Designing a minibinder against a Streptomyces darcynin family protein

The target is a darcynin family protein from Streptomyces: MKYGIFIGYTFTPAWLAKSWEERERFQQEHLAPIFEKYADRLSVQQYDAEAFSASPTDFAFIETEDLRAYYFFIEELRDTALFAEGLARIDVIHVGLADGYRHFAKEVLDADDSR

The starting binder is: NEALEAEIRELRRRLLALEWAIRISEEALAELREISAELIAAAKASGRGGPRFIRFSQAPNNPMYQAINATLQILKRQYRETERAYRRALAEAA

A model of the two together, with the target as the first chain:
Amino acid sequence: MKYGIFIGYTFTPAWLAKSWEERERFQQEHLAPIFEKYADRLSVQQYDAEAFSASPTDFAFIETEDLRAYYFFIEELRDTALFAEGLARIDVIHVGLADGYRHFAKEVLDADDSR
Amino acid sequence: NEALEAEIRELRRRLLALEWAIRISEEALAELREISAELIAAAKASGRGGPRFIRFSQAPNNPMYQAINATLQILKRQYRETERAYRRALAEAA
């Protein structure tokens, strides 16, 4: 079963106070390796939202059939200074199932009609 | 009474949808709890991850777990409300 996970998050003033070079180095040293580790099991797309939204300033959409990979990915990210030191915060998470209504119809409605 | 019978059928379909959604949500939460325990056991065994990582990687502290659990409580409330309406409609049809 394929999950879609929407994560809205916001960079804080503490992050924004860092120089461009500091932010780039942090991303390369602490974030990129985590993304690369799970790239074969998670589809992750990231979007800058600050031109359109005060909060969240960013969001990601993750697709996966592997909840284990998702869980490890998120916990490793939350353990970086980005989240553990409040440089960003998670505002909202939405979880969905790809073709969920179709699965419901097959598993429940068709089975109910079989009698 | 055709309107009442149509209402009963609609309420029954809503109950079926809510039951399915509740089951899927409970299964996902159970899977997340198993995954959490595995991650923490591996972190302790390897010496990787500090005390904060182990504490925050507990399933109830995971953002996905929290989101699914919150939705599950809403679904259960909706189920109870729909079930009451269904029972009332059945009683009226009797």

Every structure and binding outcome here comes from computation, not from experiment.

Is Ser57→Ala predicted to impair binding to the target?

Prediction: Yes, severely. Ser57, in the binder's second helix, hydrogen-bonds to target Glu75 and makes a backbone hydrogen bond with target Tyr71. Alanine has no hydroxyl, and the mutant yields no reliable complex, suggesting that this sequence depends on the Glu75 bond.

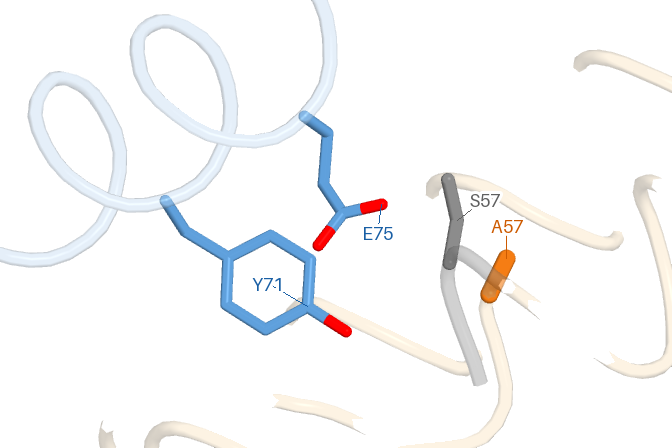
Ser57→Ala beside target Tyr71 and Glu75, with the old side chain gray, the new one orange and target residues blue. Throughout, dashed lines are the polar contacts of just the one model drawn; only those that persist from model to model count as bonds in the text.

Compared with the parent sequence, meaning the best design so far, does Leu39→Lys improve predicted binding?

Prediction: No, binding declines sharply. Leu39, in the binder's first helix, rests against target Tyr71, Phe72 and Glu75. The mutant has no convincing placement; a charged lysine probably suits the aromatic rings poorly, despite the nearby glutamate.

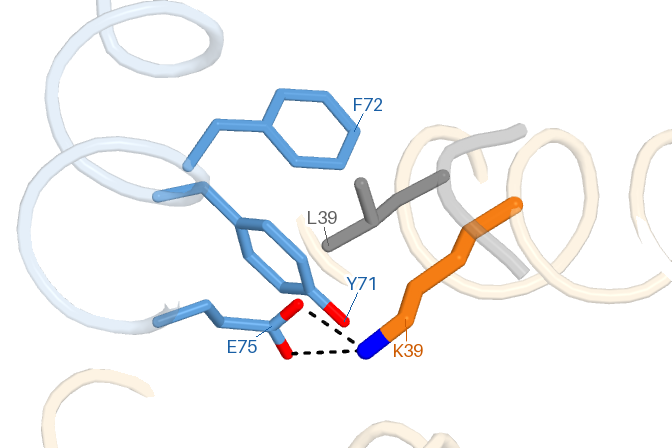
Leu39→Lys beside target Tyr71, Phe72 and Glu75.

How does modelled binding shift, if at all, with Glu38→Arg?

Prediction: It shifts far downward. Binder Glu38 forms a salt bridge with target Arg68. Reversing its charge likely turns attraction into repulsion, and the binding arrangement becomes uncertain.

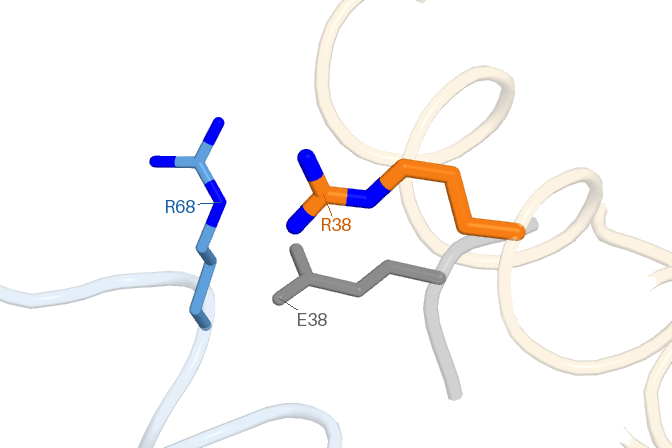
Glu38→Arg beside target Arg68.

Is Leu16→Glu/Leu32→Gly/Glu38→Arg expected to impair binding?

Prediction: Yes, greatly, and no dependable complex emerges. In the parent sequence, Leu16 touches target Val108 and Leu32 touches target Tyr71. The charge reversal is damaging alone, so the cost of replacing these leucines cannot be separated out.

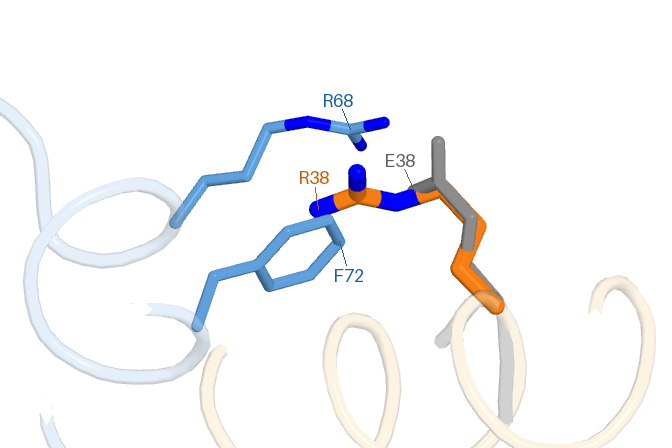
Glu38→Arg near target Arg68 and Phe72, with the mutant overlaid on the parent's pose.

Does Gln58→His improve predicted binding over the parent sequence?

Prediction: No, binding falls steeply, and the mutant cannot be placed reliably. Gln58 lies in a binder loop and only grazes target Tyr71, so its contacts do not explain the loss.

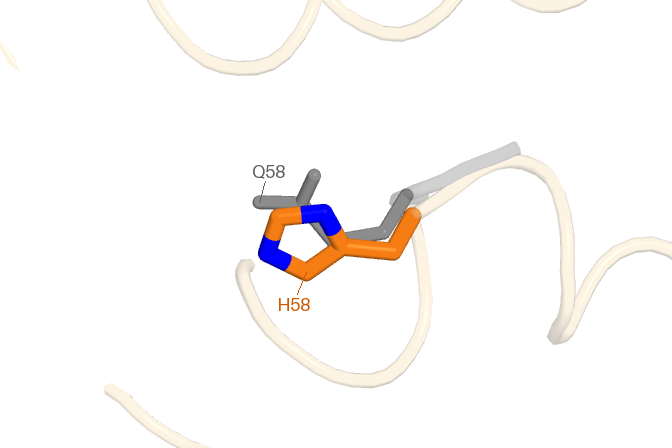
Gln58→His in the binder.

What happens to modelled binding with Leu39→Ile?

Prediction: It drops a long way, leaving no trustworthy complex. Isoleucine is still hydrophobic but branches closer to the backbone. With lysine also failing, the target patch of Tyr71, Phe72 and Glu75 seems to need leucine's shape as well as its chemistry.

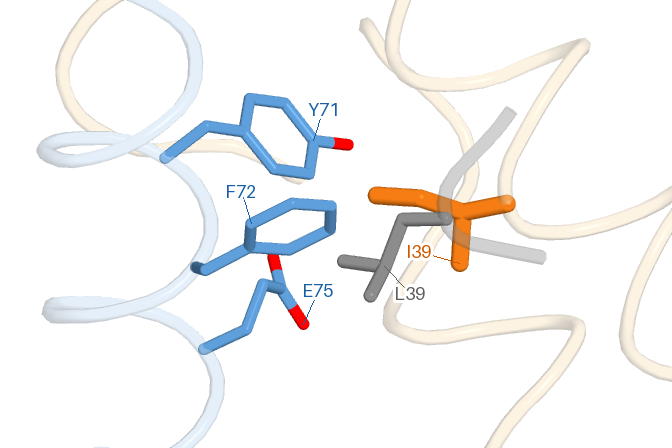
Leu39→Ile beside target Tyr71, Phe72 and Glu75.

Does Ile68→Leu impair computed binding?

Prediction: Yes, badly. Ile68, in the binder's third helix, sits against target Val95, and the mutant finds no clear binding position. The side chains are isomers, so shape may matter here too.

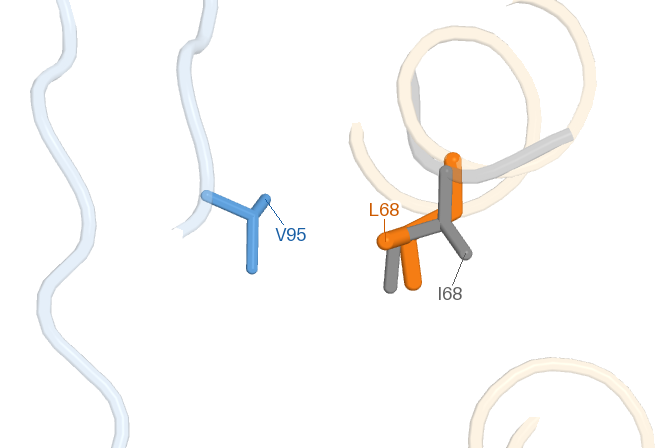
Ile68→Leu beside target Val95.

Is the Ala42→Ile mutant predicted to bind better than the parent sequence?

Prediction: Yes, binding improves. Ala42, in the binder's first helix, has no lasting target contact, whereas isoleucine reaches target Phe72, plausibly extending the hydrophobic patch around binder Leu39. Binder Glu38 also meets that ring, and binder Ala59 gains a backbone hydrogen bond with target Tyr71, while binder Ser57 loses its hydrogen bond to target Glu75. This mutant becomes the parent sequence.

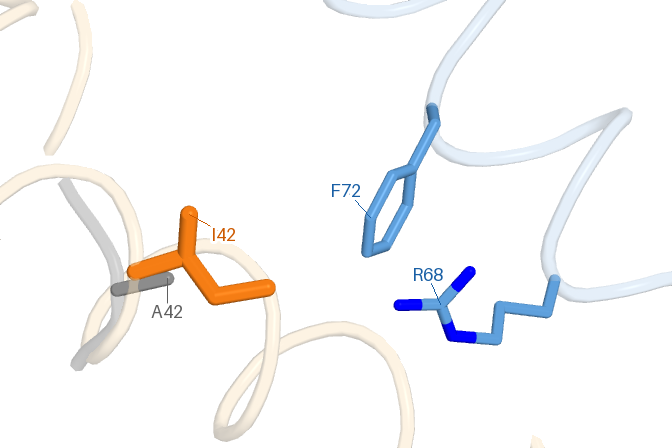
Ala42→Ile beside target Arg68 and Phe72.

How does predicted binding shift, if at all, when this parent sequence takes Ser57→Ala?

Prediction: It stays about level. Alanine keeps the backbone hydrogen bond with target Tyr71 and the packing against target Glu75. The serine's bond to Glu75 is already absent, which may be why its hydroxyl is now dispensable. The parent sequence keeps serine.

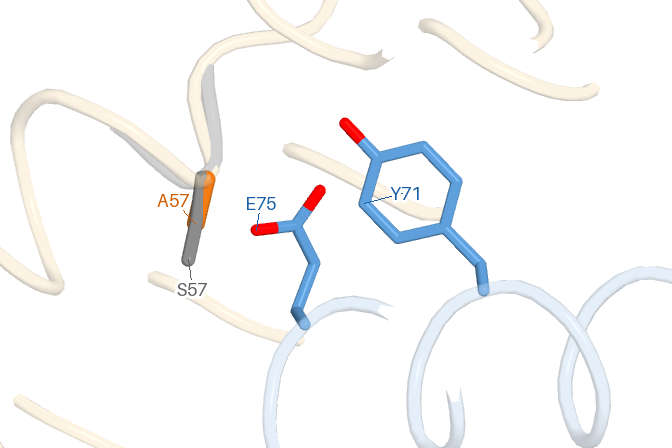
Ser57→Ala beside target Tyr71 and Glu75.

Is Pro63→Ser expected to impair binding?

Prediction: Yes, binding weakens. Pro63, at the start of the binder's third helix, nestles against target Arg78 and Ile93. Serine retains only the Ile93 contact, and the distant salt bridge from binder Arg23 to target Glu107 also disappears. Proline's ring probably supplies both packing surface and rigidity.

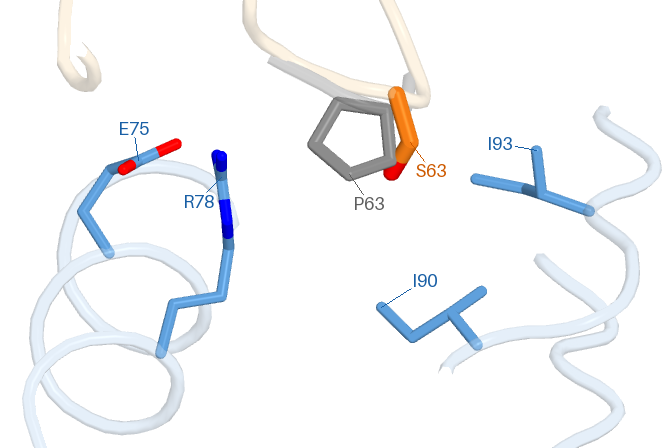
Pro63→Ser among target Glu75, Arg78, Ile90 and Ile93.

Against the parent sequence, does Leu39→Asn/Phe56→Leu/Asn62→Asp improve modelled binding?

Prediction: No, binding declines sharply. Binder Asn39 touches target Phe72 and hydrogen-bonds to target Glu75, but gives up target Tyr71. Binder Leu56 loses phenylalanine's faint target contacts. In a binder loop, Asp62 stays against Tyr71 but loses the hydrogen bond to Glu75, whose negative charge may repel it. Any of these changes could contribute.

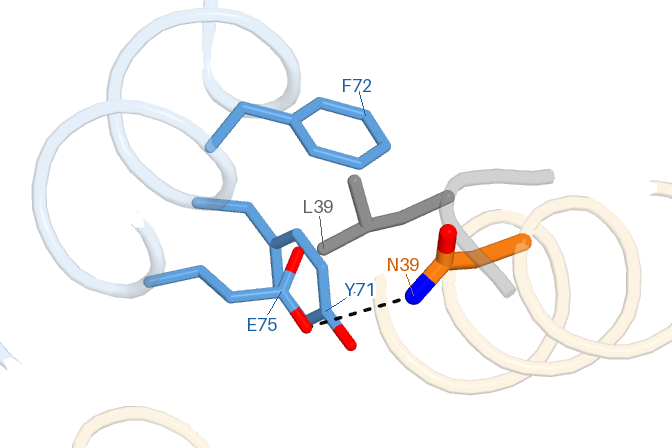
Leu39→Asn beside target Tyr71, Phe72 and Glu75.

Which way, if either, does Phe56→Asn move computed binding?

Prediction: It moves upward. Phe56, in the binder's second helix, only brushes target Glu75 and Arg78, while asparagine makes a backbone hydrogen bond with Arg78. A small polar residue may suit these charged surroundings better than a bulky ring. The gain comes although binder Ser57 and Met64 lose contact with target Glu75 and Tyr3, respectively. The change is carried forward.

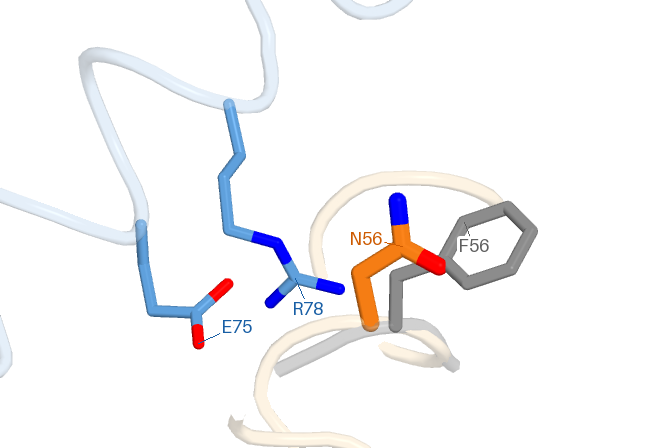
Phe56→Asn beside target Glu75 and Arg78.

Does Ser36→Trp impair predicted binding?

Prediction: Yes, severely. Both residues at this first-helix position touch target Tyr71, but with tryptophan, binder Asn56 and Ser57 lose their backbone hydrogen bonds with target Arg78 and Tyr71. The large ring may push the binder's second helix out of place.

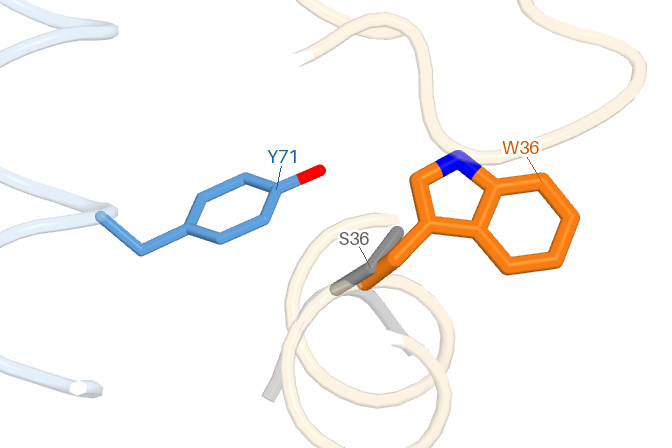
Ser36→Trp beside target Tyr71.

Is Gly50→Thr/Ala67→Lys/Leu75→Lys expected to improve binding over the parent sequence?

Prediction: Yes, binding improves. Ala67, in the binder's third helix, scarcely reaches target Ile93 and Val95. Lysine lies along Ile93 and hydrogen-bonds to its backbone and to target His94. Binder Thr50 just skims target Asp79, binder position 75 has no steady contact before or after, and binder Leu16 loses touch with target Phe104. Lys67 looks the likeliest contributor, but no mutant isolates it. All three changes enter the parent sequence.

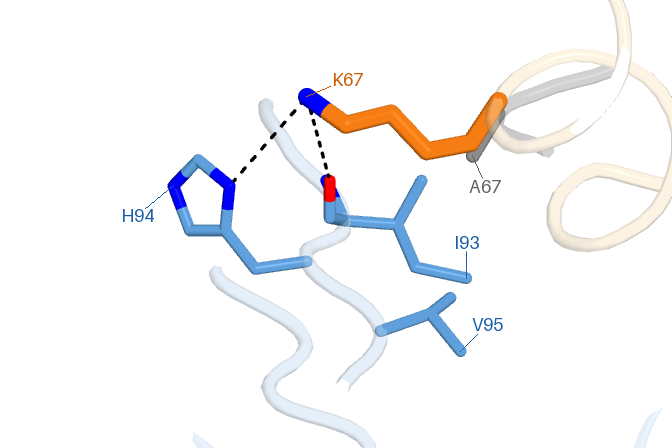
Ala67→Lys beside target Ile93, His94 and Val95.

How does modelled binding respond to Arg23→Pro?

Prediction: It shifts far downward, with no credible complex. Binder Arg23 forms a salt bridge with target Glu107. Proline removes the charge and probably also distorts the first helix.

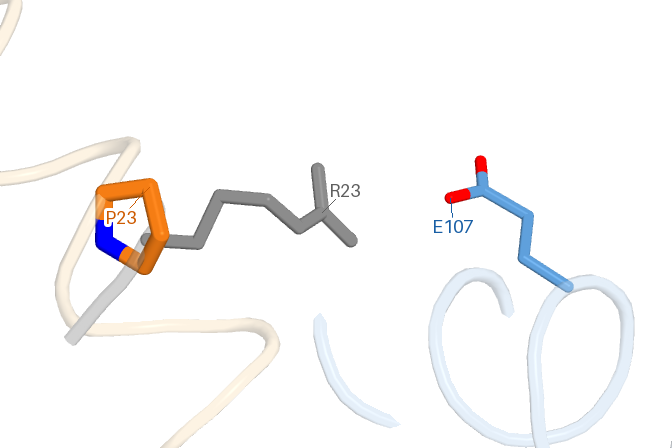
Arg23→Pro beside target Glu107.

Is Ser57→Ala predicted to impair binding in the current parent sequence?

Prediction: No, binding is left about the same. Either residue makes the backbone hydrogen bond with target Tyr71, which apparently needs no hydroxyl. The change is not adopted.

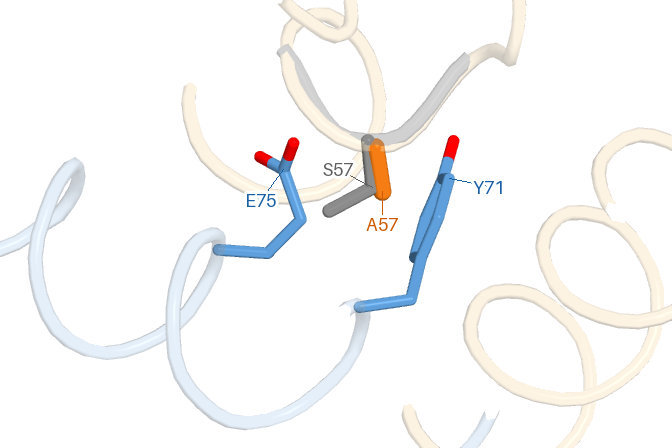
Ser57→Ala beside target Tyr71 and Glu75.

The best design overall carries Ala42→Ile/Gly50→Thr/Phe56→Asn/Ala67→Lys/Leu75→Lys and is predicted to bind far better than the start: NEALEAEIRELRRRLLALEWAIRISEEALAELREISAELIAIAKASGRGTPRFIRNSQAPNNPMYQKINATLQIKKRQYRETERAYRRALAEAA

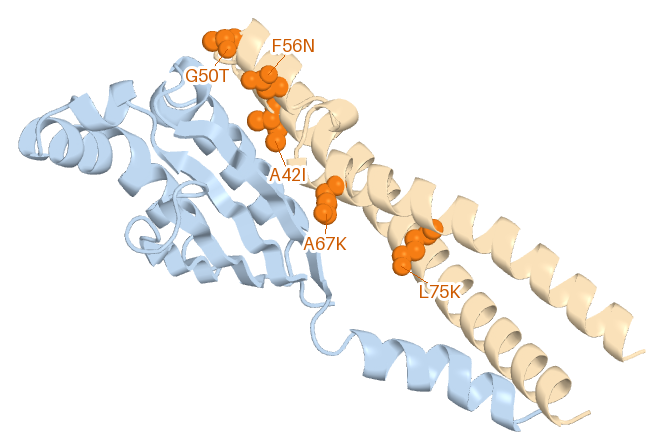
The final complex, with the target pale blue, the binder pale orange and side chains that differ from the start as orange spheres.

The predictions favor a binder that covers target Tyr71 and Phe72 with well-fitted hydrophobic side chains: Leu32, Ile35, Leu39 and Ile42, with a small serine at position 36. They also favor complementary charges, pairing binder Glu38 with target Arg68 and binder Arg23 with target Glu107. Binder Trp20 lies across target Gly100, His103, Phe104 and Val108, although no mutant tests it.

Around target Glu75 and Arg78, the favored binder residues are the polar Asn56 and Asn62 and the rigid Pro63. Along the target strand from Ile93 to Val95, the best design offers the long, hydrogen-bonding Lys67 and the hydrophobic Met64 and Ile68. Binder position 57 accepts alanine only in the improved backgrounds.

In the binder, the predictions argue against a positive charge at 38, bulk at 36, proline at 23, histidine at 58 and polar replacements at 39 or 63. Even exchanging leucine and isoleucine at 39 or 68 is costly in the starting design, so hydrophobic positions appear to need a matching shape too.